Designing a minibinder against Lrp/AsnC

The target is the transcriptional regulator Lrp/AsnC from Acetobacter.

Target sequence: MSLKLDHLDRALLRTLQQDASLSQRDLAEKVGMSQNACWRRLQALKAAGILRGQTVVLDRASIEMDLTVIVLVKTRHHAKEWLDNFKKVVLSIPNIVDFYRIAGDYDYMLKIVAKDMNAFDTIYRRMIEHIDLDTVTSYMAMEAIADNRPLPL

Starting binder sequence: MVKFELPLSKDPELYQDYLNLLNRAFKKFVRNMRKAPDSDEKERLRIMRDLEKDYQKLLKEYNKKRKQ

Backbone model:
């Protein structure tokens, strides 16, 4: 991506990350541009792939998704076939909400959300049943002090 | 974060008992965190430490039984 964001692009994106429900009129006014300029900039940001879409944010406690576990994975397998299978299994499990390949003592990091320990165990068993893993180390998050914060612009 | 282990056992009932006890401790933790005001950091830390102690005790007893 070679599109460079200017000051007004950044202000639009900051505002949208905080409240995407604003009308185009209110968004344009808040950023200080015409509605037509706002629309054109949003279309350009979408076409460039920078603005990828909109979604809603849920309160995990309200839907009883009370457990978050950070899972670190070490594998002896570095072949493409193994990784393709690992990705396929992980991406088939909706409770795995973050999946990173990382550097250091471990190869991957997963963030898993579940209602409780029994639900987490089911997810964990499903993952290890189909994947040959060397070491799995897990950490239960005691509190989500902050997550999914807007990107700084 | 609390380091967290679910070691398997050859006895599935023993493993399920461990999960049930751990889940009970976790549910108590959730309830107490909901009751504690967000601003009361001392109480929230105490509740977190209580869960960690419960987990360590439960894991220790489970490991003792599964190695017999």
């Amino acid at each position: 991506m070679s599109l460079k964001l200017d000051h007004l692009d950044r202000a639009l994106l900051r505002t949208l990350q905080q409240d995407a429900s604003l009308s185009q009129r209110d968004l344009a006014e808040k950023v200080g541009m015409s509605q037509n300029a706002c629309w054109r900039r949003l279309q350009a940001l979408k076409a460039a792939g920078i603005l990828r879409g909109q979604t809603v944010v849920l309160d995990r406690a309200s839907i009883e998704m009370d457990l978050t576990v950070i899972v670190l994975v070490k594998t002896r397998h570095h072949a493409k076939e193994w990784l393709d299978n690992f990705k396929k299994v992980v991406l088939s499990i909706p409770n795995i909400v973050d999946f990173y390949r990382i550097a250091g003592d471990y190869d991957y990091m997963l963030k898993i959300v579940a209602k409780d320990m029994n639900a987490f165990d089911t997810i964990y068993r499903r993952m290890i049943e189909h994947i040959d893993l060397d070491t799995v180390t897990s950490y239960m998050a005691m509190e989500a002090i902050a997550d999914n914060r807007p990107l700084p612009l | 974060m609390v380091k967290f282990e679910l070691p398997l056992s050859k006895d599935p009932e023993l493993y399920q008992d461990y999960l049930n006890l751990l889940n009970r401790a976790f549910k108590k933790f959730v309830r107490n965190m909901r009751k504690a005001p967000d601003s009361d950091e001392k109480e929230r830390l105490r509740i977190m430490r209580d869960l960690e102690k419960d987990y360590q005790k439960l894991l220790k007893e489970y490991n003792k039984k599964r190695k017999q």

All structures and binding effects here are predictions and may not hold in an experiment.

1. What do V2L and Y15R do together? In the binder's strand, Val2 makes a backbone hydrogen bond with target Met140 and touches Met142; in its first helix, Tyr15 hydrogen-bonds to target Asp121 and Arg125. Predicted binding is stronger, and this variant becomes the parent sequence. Leu2 keeps the valine's contacts, while Arg15 forms a salt bridge with Asp121. That pairing may outweigh repulsion from nearby Arg125, though neither mutation is tested alone.

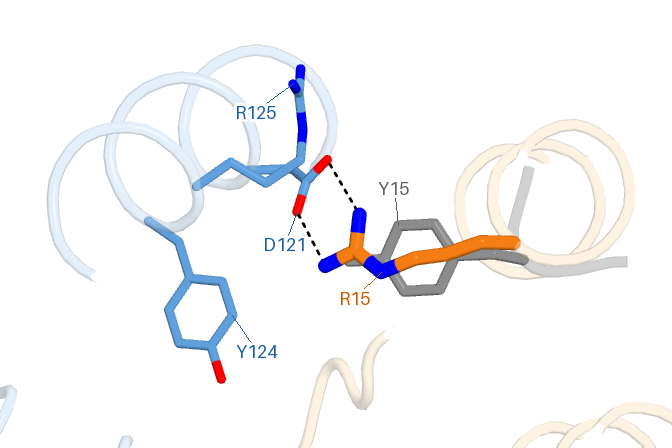
Y15R is shown with target Asp121, Tyr124 and Arg125, with the old side chain gray, the new one orange and target residues blue. Only one of the repeated predictions is pictured each time, with dashes for its possible hydrogen bonds; only those that persist from model to model count as bonds in the text.

2. How does the binder respond to L6W and N23D? Its loop residue Leu6 rests against target Phe120, Asp121 and Tyr124, while Asn23, in the first helix, touches target Asp116 and hydrogen-bonds to the Met117 backbone. The variant is predicted to bind more weakly. Trp6 adds contact with Met117 and a hydrogen bond to Asp121. Asp23 keeps the backbone bond but puts a negative charge beside Asp116. Either that repulsion or the tryptophan's bulk could be responsible.

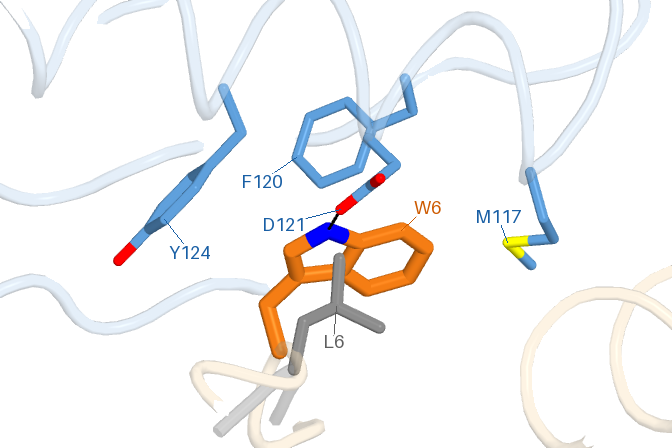
L6W is shown among target Met117, Phe120, Asp121 and Tyr124.

3. What follows from L2A and F4H in the binder's strand? Leu2 touches target Met142, and Phe4 sits among target Val69, Met117, Phe120, Ser138, Tyr139 and Met140. Predicted binding is far weaker. Both positions keep their backbone hydrogen bonds, but Ala2 no longer reaches Met142, and His4 loses Val69 and Met140. Strand pairing apparently needs the support of hydrophobic side chains, which these smaller or more polar replacements supply poorly.

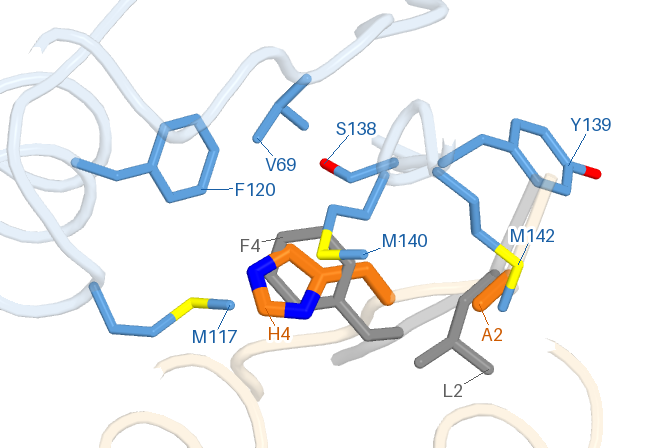
F4H and L2A appear with target Val69, Met117, Phe120, Ser138, Tyr139, Met140 and Met142.

4. Does R34Q matter? Arg34, in the binder's first helix, forms a salt bridge with target Asp66 and a hydrogen bond to the Ala61 backbone. The mutation is predicted to be neutral and is not kept. Gln34 gives up both interactions and only grazes Ala61, which suggests that they contribute little overall, perhaps because water competes well for these polar groups.

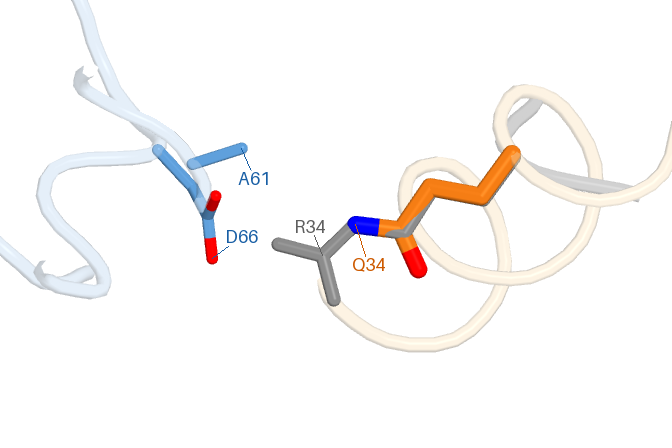
R34Q is drawn beside target Ala61 and Asp66.

5. What happens with N23Y and F26N in the binder's first helix? Asn23 hydrogen-bonds to the backbone of target Met117, and Phe26 lies against target Asp66, Leu67, Asp116, Met117 and Met140. The pair is predicted to weaken binding greatly. The binder cannot be placed reliably, so its new contacts are unknown. Losing a well-packed aromatic ring, the asparagine's hydrogen bond, or both is a plausible cause.

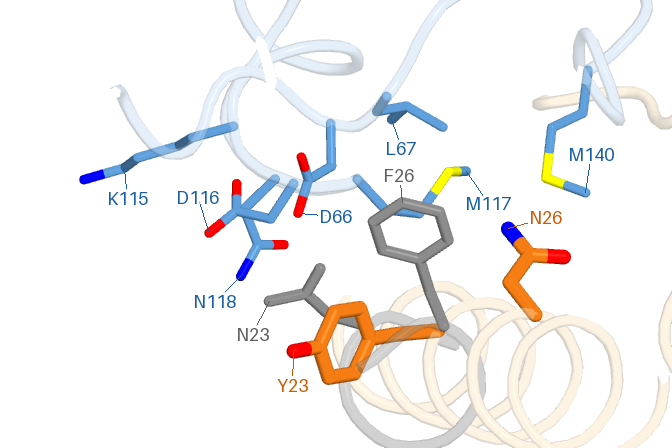
F26N and N23Y appear with target residues including Asp66, Leu67, Asp116, Met117 and Met140.

6. How do K3I and M48R fare? Lys3, in the binder's strand, lies along target Thr137 and Tyr139; Met48, in its second helix, touches target Met142 and Glu143. Together they are predicted to be deleterious. Ile3 loses Thr137, while Arg48 keeps Met142 and forms a salt bridge with Glu143. The branched isoleucine may lack reach, or a charge may suit the methionine's site poorly; the two effects cannot be separated.

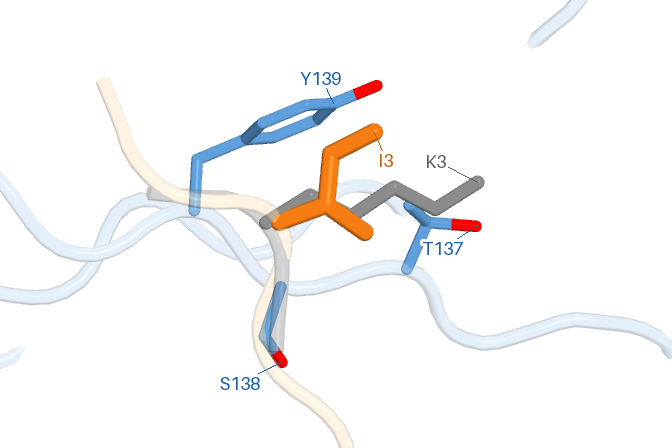
K3I is shown against target Thr137, Ser138 and Tyr139.

7. What is the effect of F4Y with N23L? Binder Phe4 occupies the largely hydrophobic patch around target Val69, Met117 and Phe120, and binder Asn23 bonds to the Met117 backbone. This variant is predicted to bind much more weakly, and no dependable model of the complex emerges. Tyrosine may force a hydroxyl into nonpolar surroundings, and leucine's side chain cannot make a hydrogen bond. Either could explain the loss.

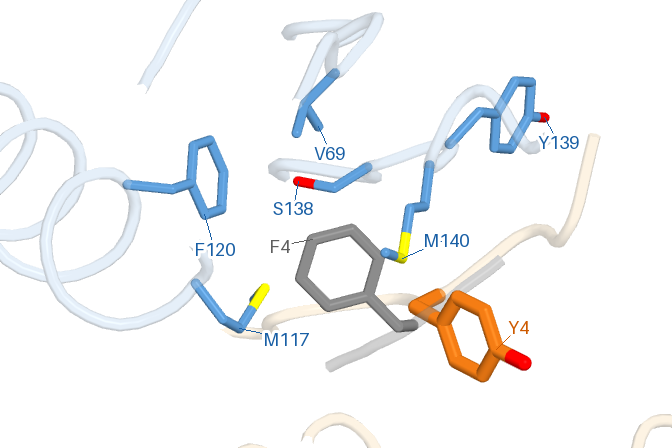
F4Y is drawn with target Val69, Met117, Phe120, Ser138, Tyr139 and Met140.

8. What does R15H change? Binder Arg15 pairs with target Asp121 and rests against Arg125. Predicted binding is weaker. His15 hydrogen-bonds to both residues, as the original tyrosine does, and a few packing contacts elsewhere disappear. Because histidine is mostly uncharged, the result suggests that a salt bridge to Asp121 is worth more here than neutral hydrogen bonds.

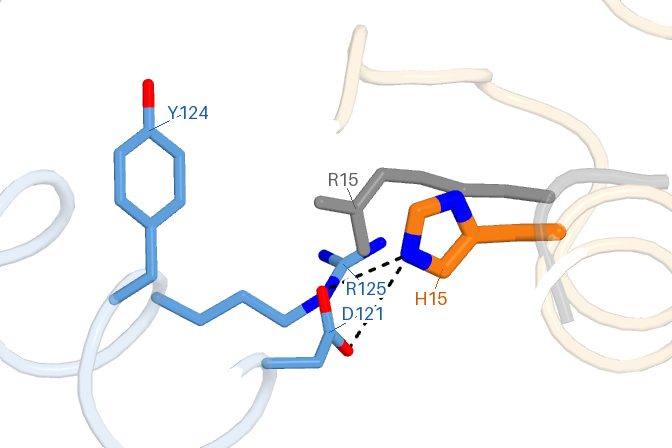
R15H appears beside target Asp121, Tyr124 and Arg125.

9. Does K3R make a difference? Lys3, in the binder's strand, contacts target Thr137 and Tyr139. Predicted binding is about the same, so the parent sequence stays. Arg3 touches the same residues, consistent with one long, positively charged side chain standing in for another.

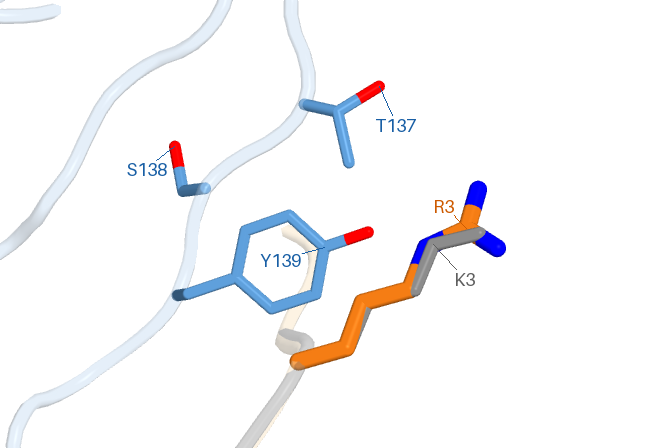
K3R is shown with target Thr137, Ser138 and Tyr139.

10. What comes of L19V? Leu19, in the binder's first helix, leans on target Asp121. The variant is predicted to bind more tightly and becomes the parent sequence. Val19 keeps that contact and also meets target Asn118. The shorter side chain may fit more comfortably against this polar stretch of target helix.

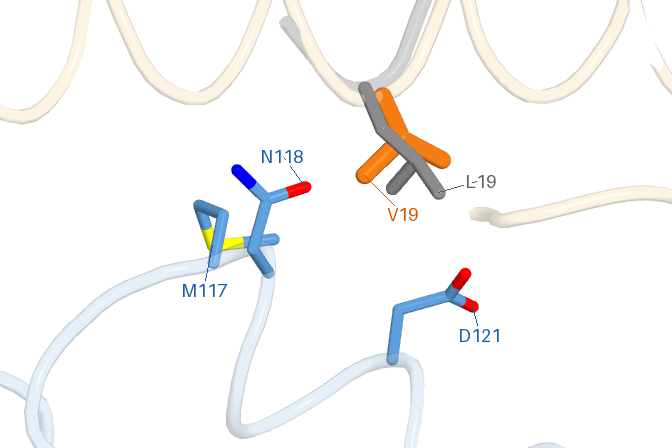
L19V is drawn near target Met117, Asn118 and Asp121.

11. How does K3R combine with L51H? Binder Lys3 touches target Thr137 and Tyr139, and Leu51, in the second helix, touches target Met142. The combination is predicted to weaken binding. Arg3 retains the lysine's contacts, while His51 meets both Met140 and Met142 of the target. Since K3R alone appears neutral, the likelier cause is a polar ring replacing leucine against these methionines.

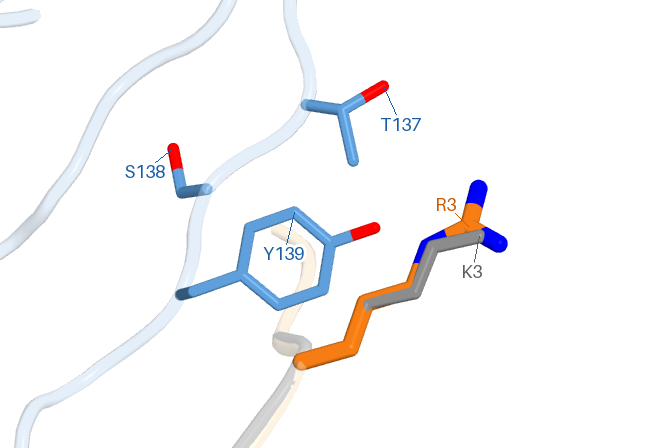
K3R appears alongside target Thr137, Ser138 and Tyr139.

12. What about K3R with D54E? Binder Lys3 again starts against target Thr137 and Tyr139, whereas Asp54, in the second helix, has no lasting contact with the target. The pair is predicted to be neutral and is not carried forward. Arg3 keeps the same partners and Glu54 stays off the interface, as might be expected of two mutations that preserve charge.

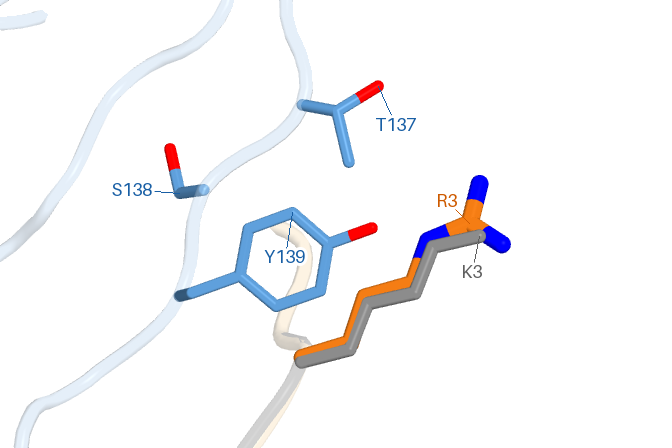
K3R is drawn next to target Thr137, Ser138 and Tyr139.

13. Where do E13K and L51H lead? Glu13, in the binder's first helix, does not consistently touch the target, while binder Leu51 contacts target Met142. Predicted binding is weaker. Lys13 finds no partner on the target, and His51 again lies against Met140 and Met142. A second loss with L51H supports a preference for a nonpolar residue there, although E13K could contribute.

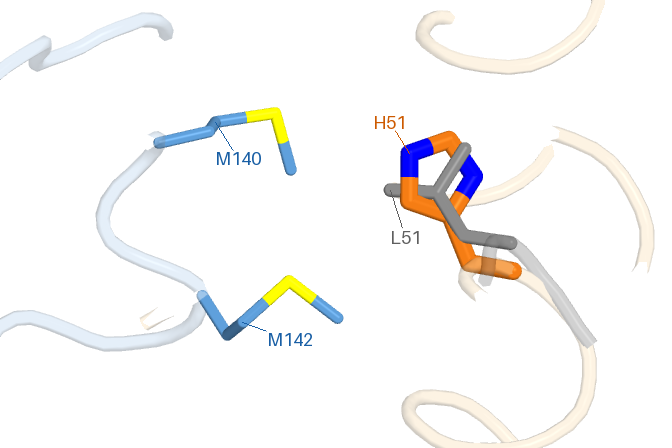
L51H is shown with target Met140 and Met142.

14. What do M1F and R34Q bring? Met1, at the binder's N terminus, touches target Ile70, Tyr139 and Ala141, and binder Arg34 bonds with target Ala61 and Asp66. The mutations are predicted to be deleterious together. Phe1 adds contact with target Met140, while Gln34 leaves the interface. R34Q is neutral in an earlier parent sequence, so suspicion falls on the rigid phenylalanine, though its contacts do not explain the loss.

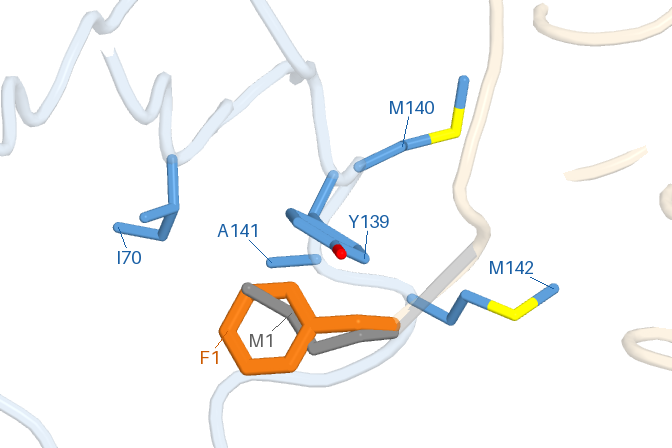
M1F appears with target Ile70, Tyr139, Met140, Ala141 and Met142.

15. How does K3R behave alongside L59E? Binder Lys3 lies on target Thr137 and Tyr139; Leu59, in the second helix, makes no persistent target contact. The pair is predicted to be beneficial, and both mutations enter the parent sequence. Arg3 keeps the same neighbours, and Glu59 remains off the interface. Elsewhere, binder Leu2 and Leu51 gain packing against target Met140 and binder Asn23 against target Asn118, while some other contacts lapse. The neutral K3R variants point toward an indirect effect of L59E, but it is not tested alone and the mechanism is unclear.

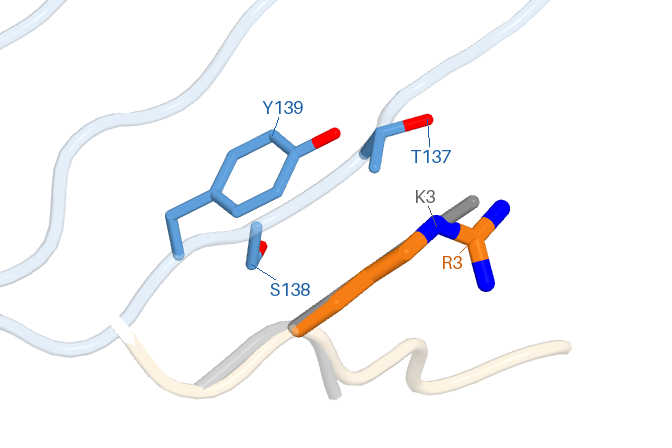
K3R is shown beside target Thr137, Ser138 and Tyr139.

16. What results from R44Y? Arg44, in the binder's second helix, forms a salt bridge with target Glu143. The variant is predicted to bind more weakly. Tyr44 makes no stable contact with the target, so the lost charge pair is the likely reason.

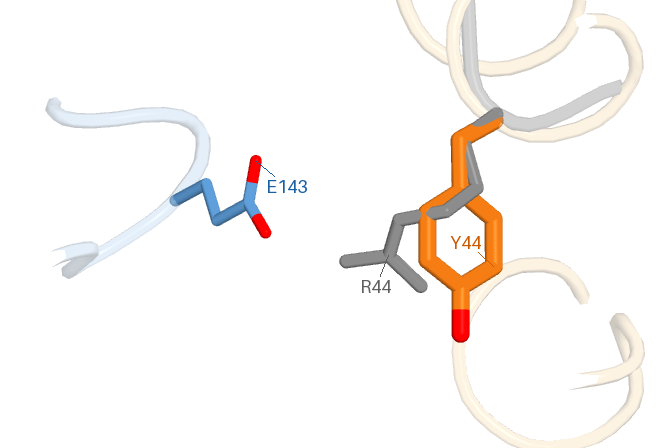
R44Y is drawn with target Glu143.

The best design is variant 15, which carries V2L, K3R, Y15R, L19V and L59E. It is predicted to bind far more tightly than the starting binder, and its interface is modelled with confidence.

Final binder sequence: MLRFELPLSKDPELRQDYVNLLNRAFKKFVRNMRKAPDSDEKERLRIMRDLEKDYQKLEKEYNKKRKQ

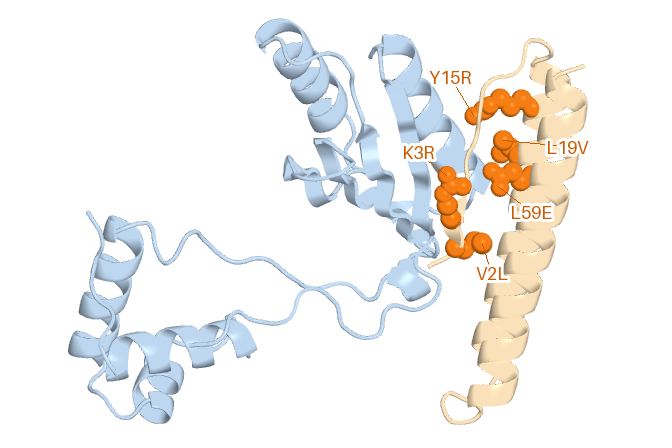
The whole final complex has the target in pale blue and the binder in pale orange, with side chains that differ from the start as orange spheres.

The predictions favor a binder whose strand pairs with the backbone of target Ser138 and Met140, and whose hydrophobic side chains cover target Met117, Phe120, Met140 and Met142. Binder Phe4 and Phe26 sit at the heart of that packing, supported by Leu2, Leu6, Leu22, Phe29, Met48 and Leu51. Every large predicted loss involves Phe4 or Phe26, although always with a second mutation.

Around this core, the favored binder has arginine at position 15 for target Asp121 and at position 44 for target Glu143, a compact valine at 19, and asparagine at 23 to bond with the target's Met117 backbone. Lysine and arginine both suit position 3, and the salt bridge from position 34 appears dispensable. The predictions argue against polar replacements at binder positions 4, 26 and 51 and against removing the positive charge at 15 or 44. More tentatively, they discourage bulky aromatic rings at 1 and 6 and a negative charge beside target Asp116.